# Editing a minibinder against a bacterial pathogenicity locus protein

Target sequence: MKTPKLDLEDSEKYLLKKAGITLPEITSYAPDELCIILKTTEQRAREINALVNFQNIPSIGPKFARDLIALGYYSLNQLKDKNGAELFDAHQQFIGTKTDPCVEDQFRLVVYYANNPGSNKQWWDFTSERKAYRGGSS

Starting binder: DEEDEDEEDYDDATKERFLQRLLARLGPGSPARARLTPENRRRFYALVQYMGPKDAIASMAEYLEQ

The two are predicted to dock like this:
């Protein structure tokens, strides 16, 4: 398991260290528990929890995790009934520009992972389905 | 290098540094270097933005070495 990038404030880092909690272990704490431990808001604790959980997904880094949160997603459960192509389209609309099609492969991956926890699939495992979908759609 | 992980957009000089790190990861005689086409370079730069450079380098190298 890789160490997640969380944009923690110095006080938050101190409180985690004082509690003996490593960054990967944050997944073991609910947001209401993190709120108490970190002496922070429920919203901030919810964001920290989401950042850790999303970064456990293969091919998913900190910038992508932040983009999921910006779209309003804080958990894998919220992604289970979503469509990766639609999420990618919403992302491009949100940022106001087009980005590389391989980013859609990452959105397809997170939806797949939400429905298949523990999967080892990577972004490139979704390229064929994306090309079939987009080629058929245009 | 840690500061590079936090950038949203990278200038051309910085992108070139990341590409050189990817090439170093592959190795000077690696057949995977031939697969670093213009399309795969474009993919790499997008992955750098969304995964961060360290993870994007590892991921792209694994993909190219298949």
């Amino acid at each position: 398991m890789k160490t997640p990038k969380l944009d923690l404030e110095d006080s938050e880092k101190y409180l985690l260290k004082k509690a003996g909690i490593t960054l990967p272990e944050i997944t073991s704490y609910a947001p209401d528990e993190l709120c108490i431990i970190l002496k922070t808001t429920e919203q901030r604790a919810r964001e920290i929890n989401a950042l850790v959980n999303f970064q456990n997904i293969p091919s998913i880094g900190p910038k992508f995790a932040r983009d999921l949160i910006a779209l309003g997603y804080y958990s894998l459960n919220q992604l289970k009934d979503k469509n990766g192509a639609e999420l990618f389209d919403a992302h491009q609309q949100f940022i106001g520009t087009k980005t590389d099609p391989c980013v859609e492969d990452q959105f397809r991956l997170v939806v797949y992972y939400a429905n298949n926890p523990g999967s080892n699939k990577q972004w490139w495992d979704f390229t064929s389905e994306r090309k079939a979908y987009r080629g058929g759609s245009s | 290098d840690e500061e590079d992980e936090d950038e949203e957009d990278y200038d051309d000089a910085t992108k070139e540094r990341f590409l050189q790190r990817l090439l170093a990861r592959l190795g000077p005689g690696s057949p995977a270097r031939a697969r670093l086409t213009p399309e795969n370079r474009r993919r790499f730069y997008a992955l750098v933005q969304y995964m961060g450079p360290k993870d994007a380098i590892a991921s792209m190298a694994e993909y190219l070495e298949q």

All structures and binding effects described here are computed predictions rather than measurements.

## Design 1

Q: The binder's loop residue Glu7 grazes target Lys63, and its Arg42, on helix 3, grazes target Asp100. What do Glu7→Phe and Arg42→Trp do?

A: Predicted binding is essentially unchanged, so the starting design remains the baseline. Phe7 finds no lasting partner and Trp42 only brushes Asp100, suggesting that both positions are peripheral.

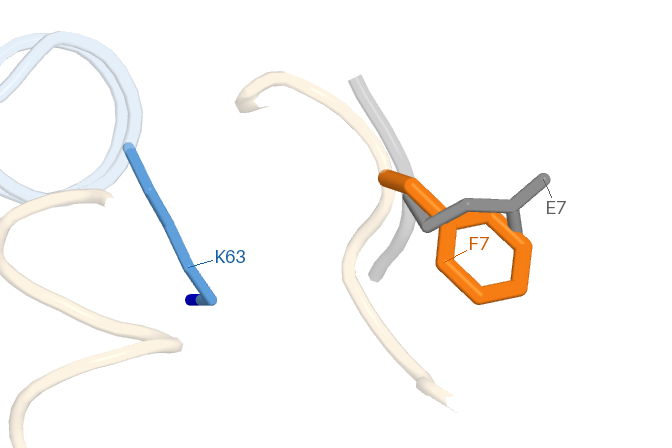
Glu7→Phe near target Lys63, with the old side chain gray, the new one orange and target residues blue. Only one of the repeated predictions is pictured each time, with dashes for its possible hydrogen bonds; the text counts only contacts that most of the models share.

## Design 2

Q: Val48, on the binder's helix 3, has no lasting contact with the target. Does Val48→Ala matter?

A: This is a far better predicted binder and becomes the baseline. Ala48 makes no lasting contact either, but binder Leu47 and Met51 now reach target Gln106, and binder Tyr50 shifts its backbone hydrogen bond from target Phe64 to Gly61. The smaller side chain may help the helix settle into place.

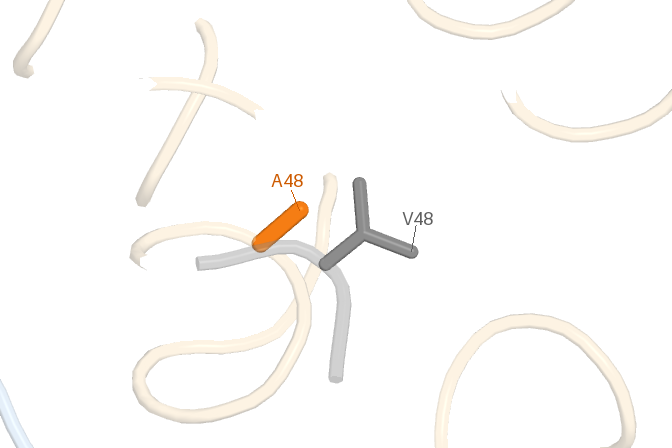
Val48→Ala, with no target residue close enough to draw.

## Design 3

Q: Binder Gln49 rests on target Lys63. Binder Tyr50 contacts target Lys63, Phe64 and Val103 and hydrogen-bonds to Gly61 and His91, while Tyr63, on helix 4, lies against target Trp123 and Trp124. What follows from Gln49→Asp, Tyr50→Met and Tyr63→Phe?

A: The set is computed to be strongly unfavorable. No reliable bound arrangement emerges. Both tyrosine hydroxyls and one ring are gone, but the edits cannot be judged separately.

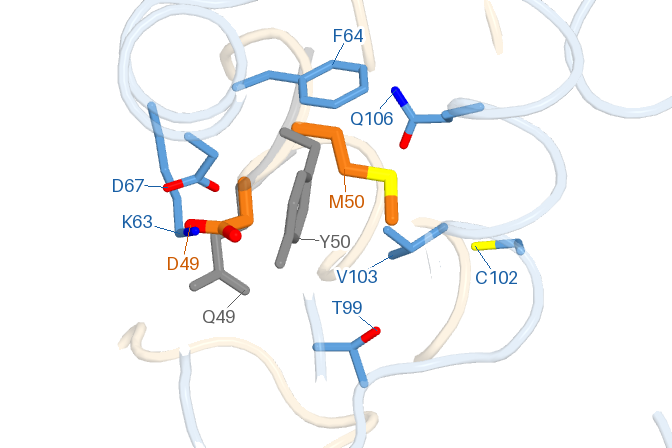
Tyr50→Met and Gln49→Asp overlaid on the baseline pose, near target Lys63, Phe64 and Val103.

## Design 4

Q: With the same tyrosine contacts in play, how do Tyr50→Phe and Tyr63→Val fare?

A: The result is a much poorer predicted binder, with no dependable placement. Phe50 lacks the hydroxyl that could bond to target His91, and Val63 offers the target tryptophans little surface; either loss could be responsible.

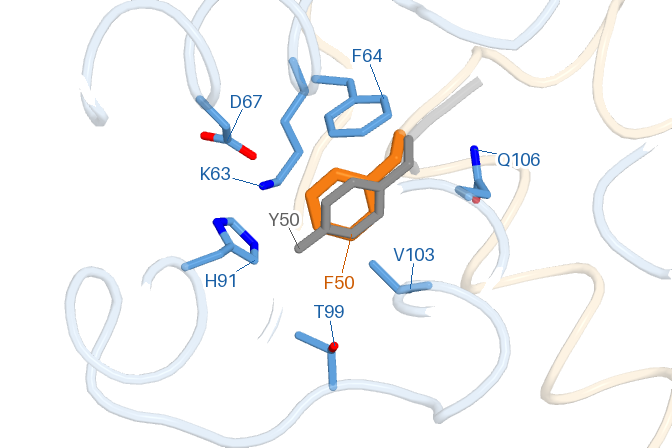
Tyr50→Phe overlaid on the baseline pose, near target Phe64, His91 and Val103.

## Design 5

Q: Binder Ala46 touches target Asp100, Leu47 fits against target Cys102, Gln106 and Trp123, and binder Ser59 hydrogen-bonds to that tryptophan. What about Ala46→Ile, Leu47→Phe and Ser59→Tyr?

A: Together they are computed to be highly unfavorable. The binding geometry becomes uncertain, perhaps because the larger side chains crowd the interface.

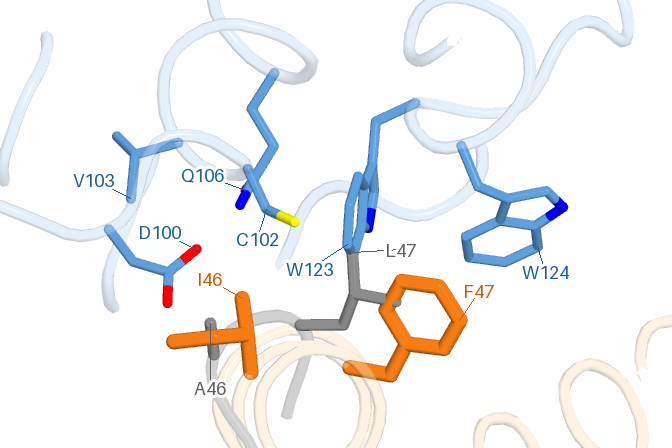
Leu47→Phe and Ala46→Ile near target Asp100, Cys102, Gln106 and Trp123.

## Design 6

Q: The binder's loop residue Glu8 has no regular partner on the target. What does Glu8→Asp change?

A: Predicted binding stays about level, and the edit is not kept. Asp8 forms a salt bridge with target Arg66, but an exposed ion pair may gain little over contact with water.

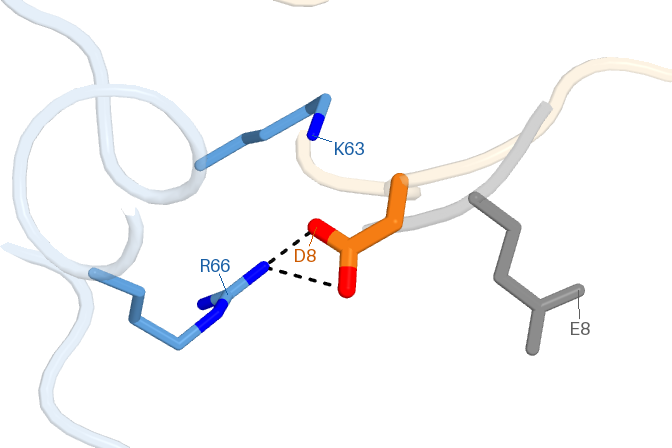
Glu8→Asp near target Lys63 and Arg66.

## Design 7

Q: Binder Glu7 now skims target Lys5, Pro62 and Arg66, and Glu62, on helix 4, leans on target Trp124. How do Glu7→Met and Glu62→Asp compare?

A: They give a poorer predicted binder. Met7 holds no contact and the shorter Asp62 scarcely reaches Trp124, so lost packing or lost charge attraction could contribute.

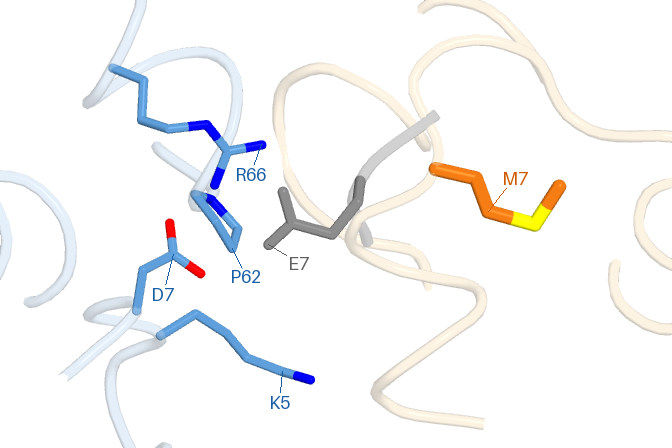
Glu7→Met near target Lys5, Pro62 and Arg66.

## Design 8

Q: On binder helix 4, Asp55 forms a salt bridge with target Lys2, and Glu62 meets target Trp124. What comes of Asp55→Glu and Glu62→Lys?

A: The pair is computed to be favorable, and both edits enter the baseline. Glu55 keeps the bridge and adds a hydrogen bond to the backbone of target Ser59, while Lys62 still covers Trp124. Glutamate's extra reach is a plausible cause, though not isolated.

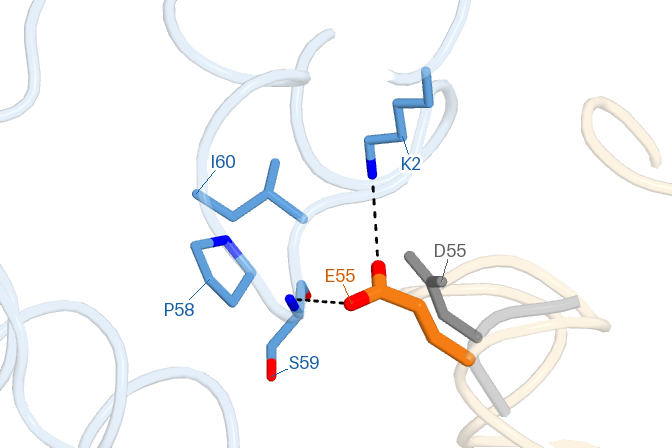
Asp55→Glu near target Lys2 and Ser59.

## Design 9

Q: Binder Glu5 brushes target Lys5, Gln49 touches target Lys63, and Lys62 touches target Trp124. What is the effect of Glu5→Trp, Gln49→Tyr and Lys62→Met?

A: This design is a far poorer predicted binder. Trp5 spreads over target Lys5, Pro62 and Lys63, and the other two keep their partners. However, binder Asp6 loses its bridge to target Arg66, and the Tyr50 and Glu55 bonds to target Gly61 and Ser59 disappear. Added packing apparently cannot compensate.

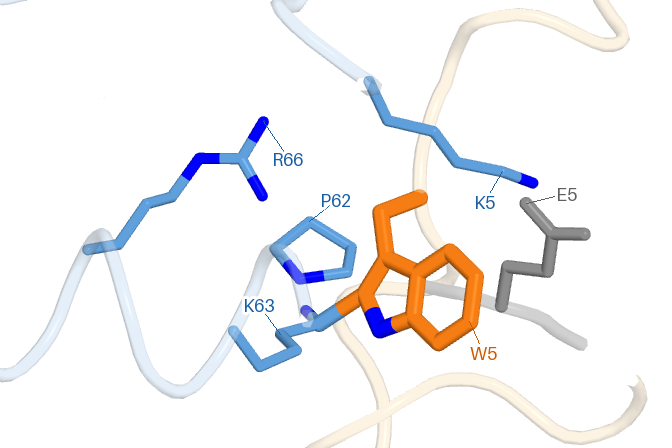
Glu5→Trp near target Lys5, Pro62 and Lys63, with the earlier binder overlaid on the new pose.

## Design 10

Q: Binder Ala48 still has no lasting target contact. What happens with Ala48→Val?

A: The reversal is computed to be strongly unfavorable. Val48 stays off the target, so contacts offer no explanation. As in design 2, alanine is preferred, possibly because it suits a helix better than branched valine.

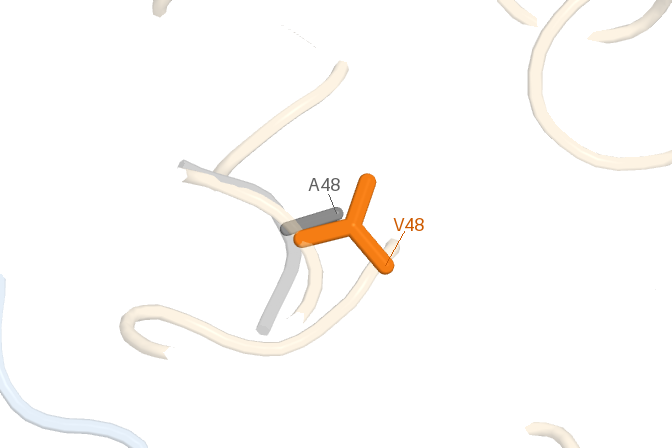
Ala48→Val, with no target residue within drawing range.

## Design 11

Q: Met51, just past binder helix 3, contacts target Ser59, and binder Tyr63 contacts target Trp123 and Trp124. How do Met51→Phe and Tyr63→His perform?

A: They make a much poorer predicted binder that cannot be placed reliably. A rigid ring at 51 or a smaller, more polar ring at 63 may spoil the fit.

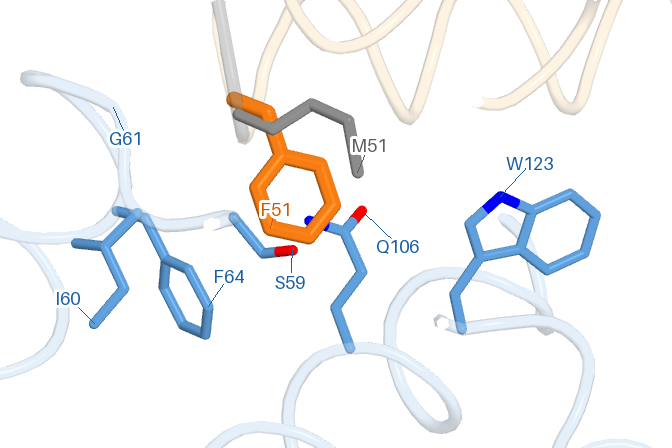
Met51→Phe overlaid on the baseline pose, near target Ser59, Gln106 and Trp123.

## Design 12

Q: In the binder's loops, Glu8 grazes target Lys63 and Gly52 grazes target Gly61; binder Lys62 sits on target Trp124. What do Glu8→Asp, Gly52→Thr and Lys62→Glu bring?

A: A better predicted binder results, and it becomes the baseline. Asp8 touches Lys63 and bridges to target Arg66, which binder Asp6 releases. Thr52 skims target Lys2, Gly61 and Pro62, and Glu62 retains Trp124. Glu8→Asp alone was neutral earlier, so Thr52 may help by steadying the loop, but the credit remains shared.

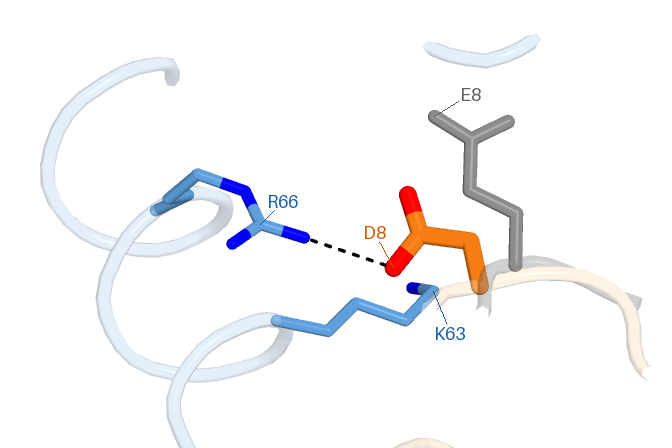
Glu8→Asp beside target Lys63 and Arg66.

## Design 13

Q: Binder Leu47 nestles among target Cys102, Gln106 and Trp123, while Gln49 meets target Lys63. Where do Leu47→Ala and Gln49→Leu lead?

A: The combination is computed to be very unfavorable. Leu49 keeps its partner, but Ala47 only grazes Gln106, probably leaving a hydrophobic gap. Binder Tyr50 also loses its hydrogen bond to Lys63.

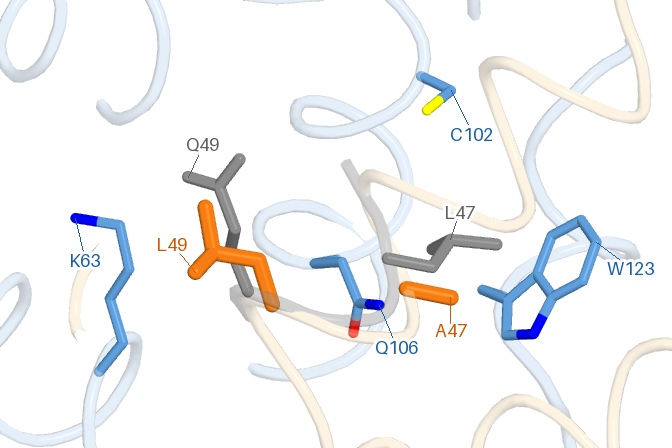
Leu47→Ala and Gln49→Leu near target Lys63, Cys102, Gln106 and Trp123.

## Design 14

Q: Binder Thr52 lightly touches target Lys2, Gly61 and Pro62, and Glu65, on helix 4, has no lasting partner. What of Thr52→Gly and Glu65→Ala?

A: They yield a poorer predicted binder. Gly52 brushes only Gly61, Ala65 stays clear, and binder Tyr50 loses its bond to target Lys63. This fits a steadying role for Thr52 without isolating it.

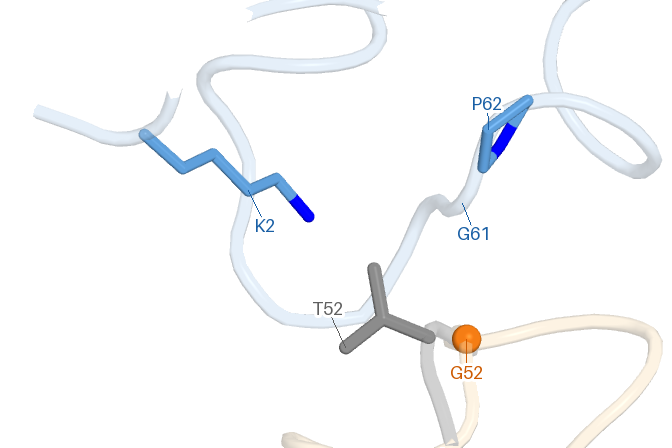
Thr52→Gly near target Lys2, Gly61 and Pro62.

## Design 15

Q: Binder Asp6 pairs with target Lys5, Ala46 touches target Asp100, and binder Ser59 hydrogen-bonds to target Gln122 and Trp123. How do Asp6→Trp, Ala46→Val and Ser59→Met fare?

A: These edits are computed to be unfavorable. Trp6 lets go, Val46 adds contact with target Cys102, and Met59 lies against target Gln122 and Trp124 without serine's bonds. The lost polar interactions probably outweigh the new packing.

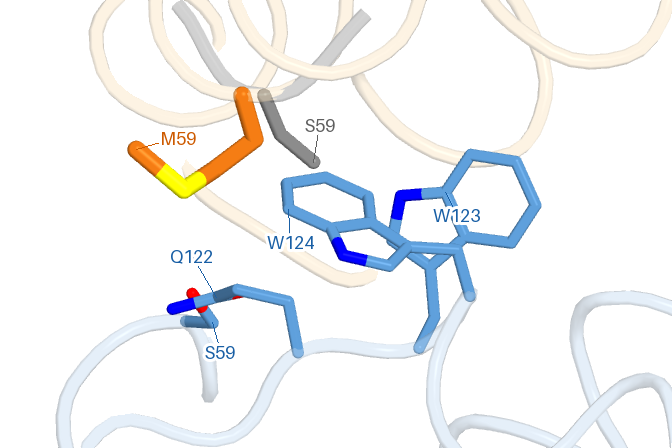
Ser59→Met near target Gln122, Trp123 and Trp124.

## Design 16

Q: Binder Met51 now contacts target Ser59, Gln106 and Trp123, and the binder's own Ser59 bonds to target Gln122 and Trp123. What do Met51→Phe and Ser59→Tyr do?

A: The outcome is a far poorer predicted binder. Its position on the target is unresolved; the added rings may crowd Trp123.

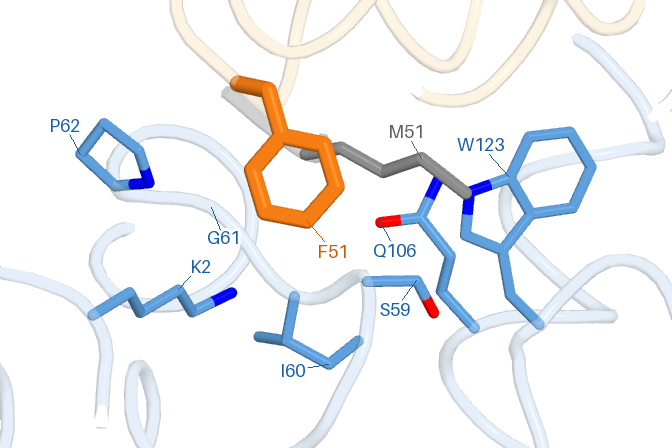
Met51→Phe near target Ser59, Gln106 and Trp123.

## Design 17

Q: Binder Asp6 bridges to target Lys5, Gln49 rests on target Lys63, and Met51 has the contacts just described. What about Asp6→Ile, Gln49→Ala and Met51→Phe?

A: The trio is computed to be strongly unfavorable. Phe51 keeps methionine's partners, but Ile6 moves to target Thr99 and Ala49 only skims target Lys63 and Phe64. Binder Tyr50 and Glu55 each lose a hydrogen bond, suggesting a broader loosening.

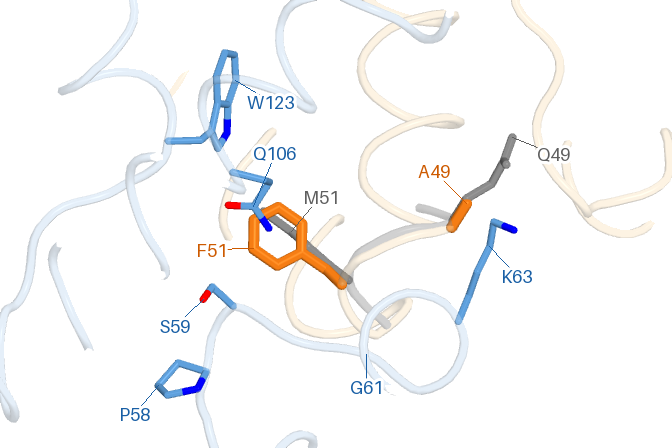
Met51→Phe and Gln49→Ala near target Ser59, Lys63, Gln106 and Trp123.

## Design 18

Q: Binder Glu55 forms a salt bridge with target Lys2 and bonds to the backbone of target Ser59. How does Glu55→Met compare?

A: It is a much poorer predicted binder. Met55 still touches Lys2 but makes neither polar interaction. Since the lengths are similar, the carboxylate appears to be what counts.

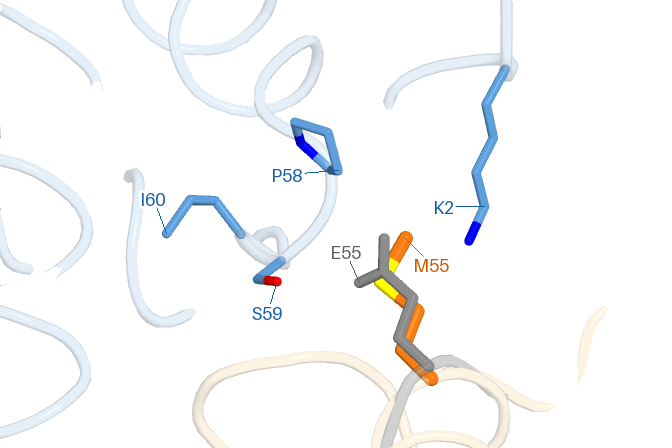
Glu55→Met near target Lys2 and Ser59.

## Design 19

Q: Arg43, on binder helix 3, lies against target Cys102 and Trp123, near the like charges of target Arg130 and Lys131. What follows from Arg43→Tyr?

A: This edit is computed to be highly unfavorable. Tyr43 keeps the packing, adds target Asp100 and hydrogen-bonds to Arg130. Yet binder Leu47 leaves target Gln106 and binder Tyr50 rearranges its hydrogen bonds, so the ring may displace the helix.

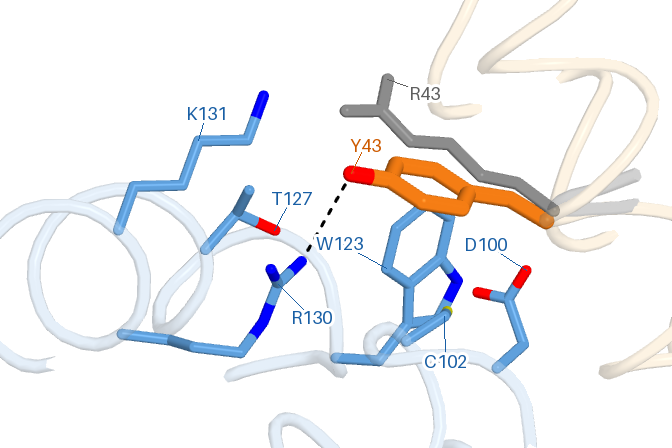
Arg43→Tyr near target Asp100, Cys102, Trp123 and Arg130.

## What the predictions favor

Design 12 is the best overall and a far better predicted binder than the start, carrying Glu8→Asp, Val48→Ala, Gly52→Thr and Asp55→Glu.

Final binder: DEEDEDEDDYDDATKERFLQRLLARLGPGSPARARLTPENRRRFYALAQYMTPKEAIASMAEYLEQ

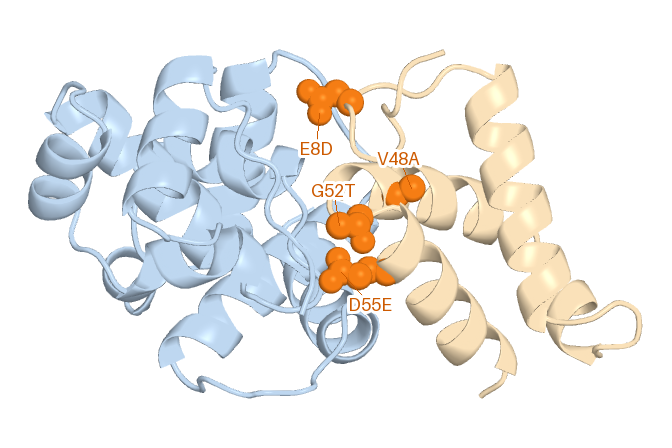
The final complex, with the target pale blue, the binder pale orange and side chains that differ from the start as orange spheres.

Single edits give the clearest guidance. The predictions favor alanine over valine at binder position 48, an acid at 55 to meet target Lys2, and arginine over tyrosine at 43 despite the nearby positive charges.

Combined edits suggest the rest. The binder's Leu47 and Met51 supply aliphatic packing around target Gln106 and Trp123. Tyr50 offers a ring to target Phe64 and Val103 and a hydrogen bond to His91, while Tyr63 covers target Trp123 and Trp124. A small, polar binder Ser59 suits target Gln122 and Trp123, with support from Thr52 in the loop, a long side chain at 62, and Asp6 and Asp8 facing target Lys5 and Arg66.

The predictions argue against crowding binder positions 46, 47, 51 and 59, shrinking Leu47, replacing either interface tyrosine, or trading well-placed polar bonds for hydrophobic bulk.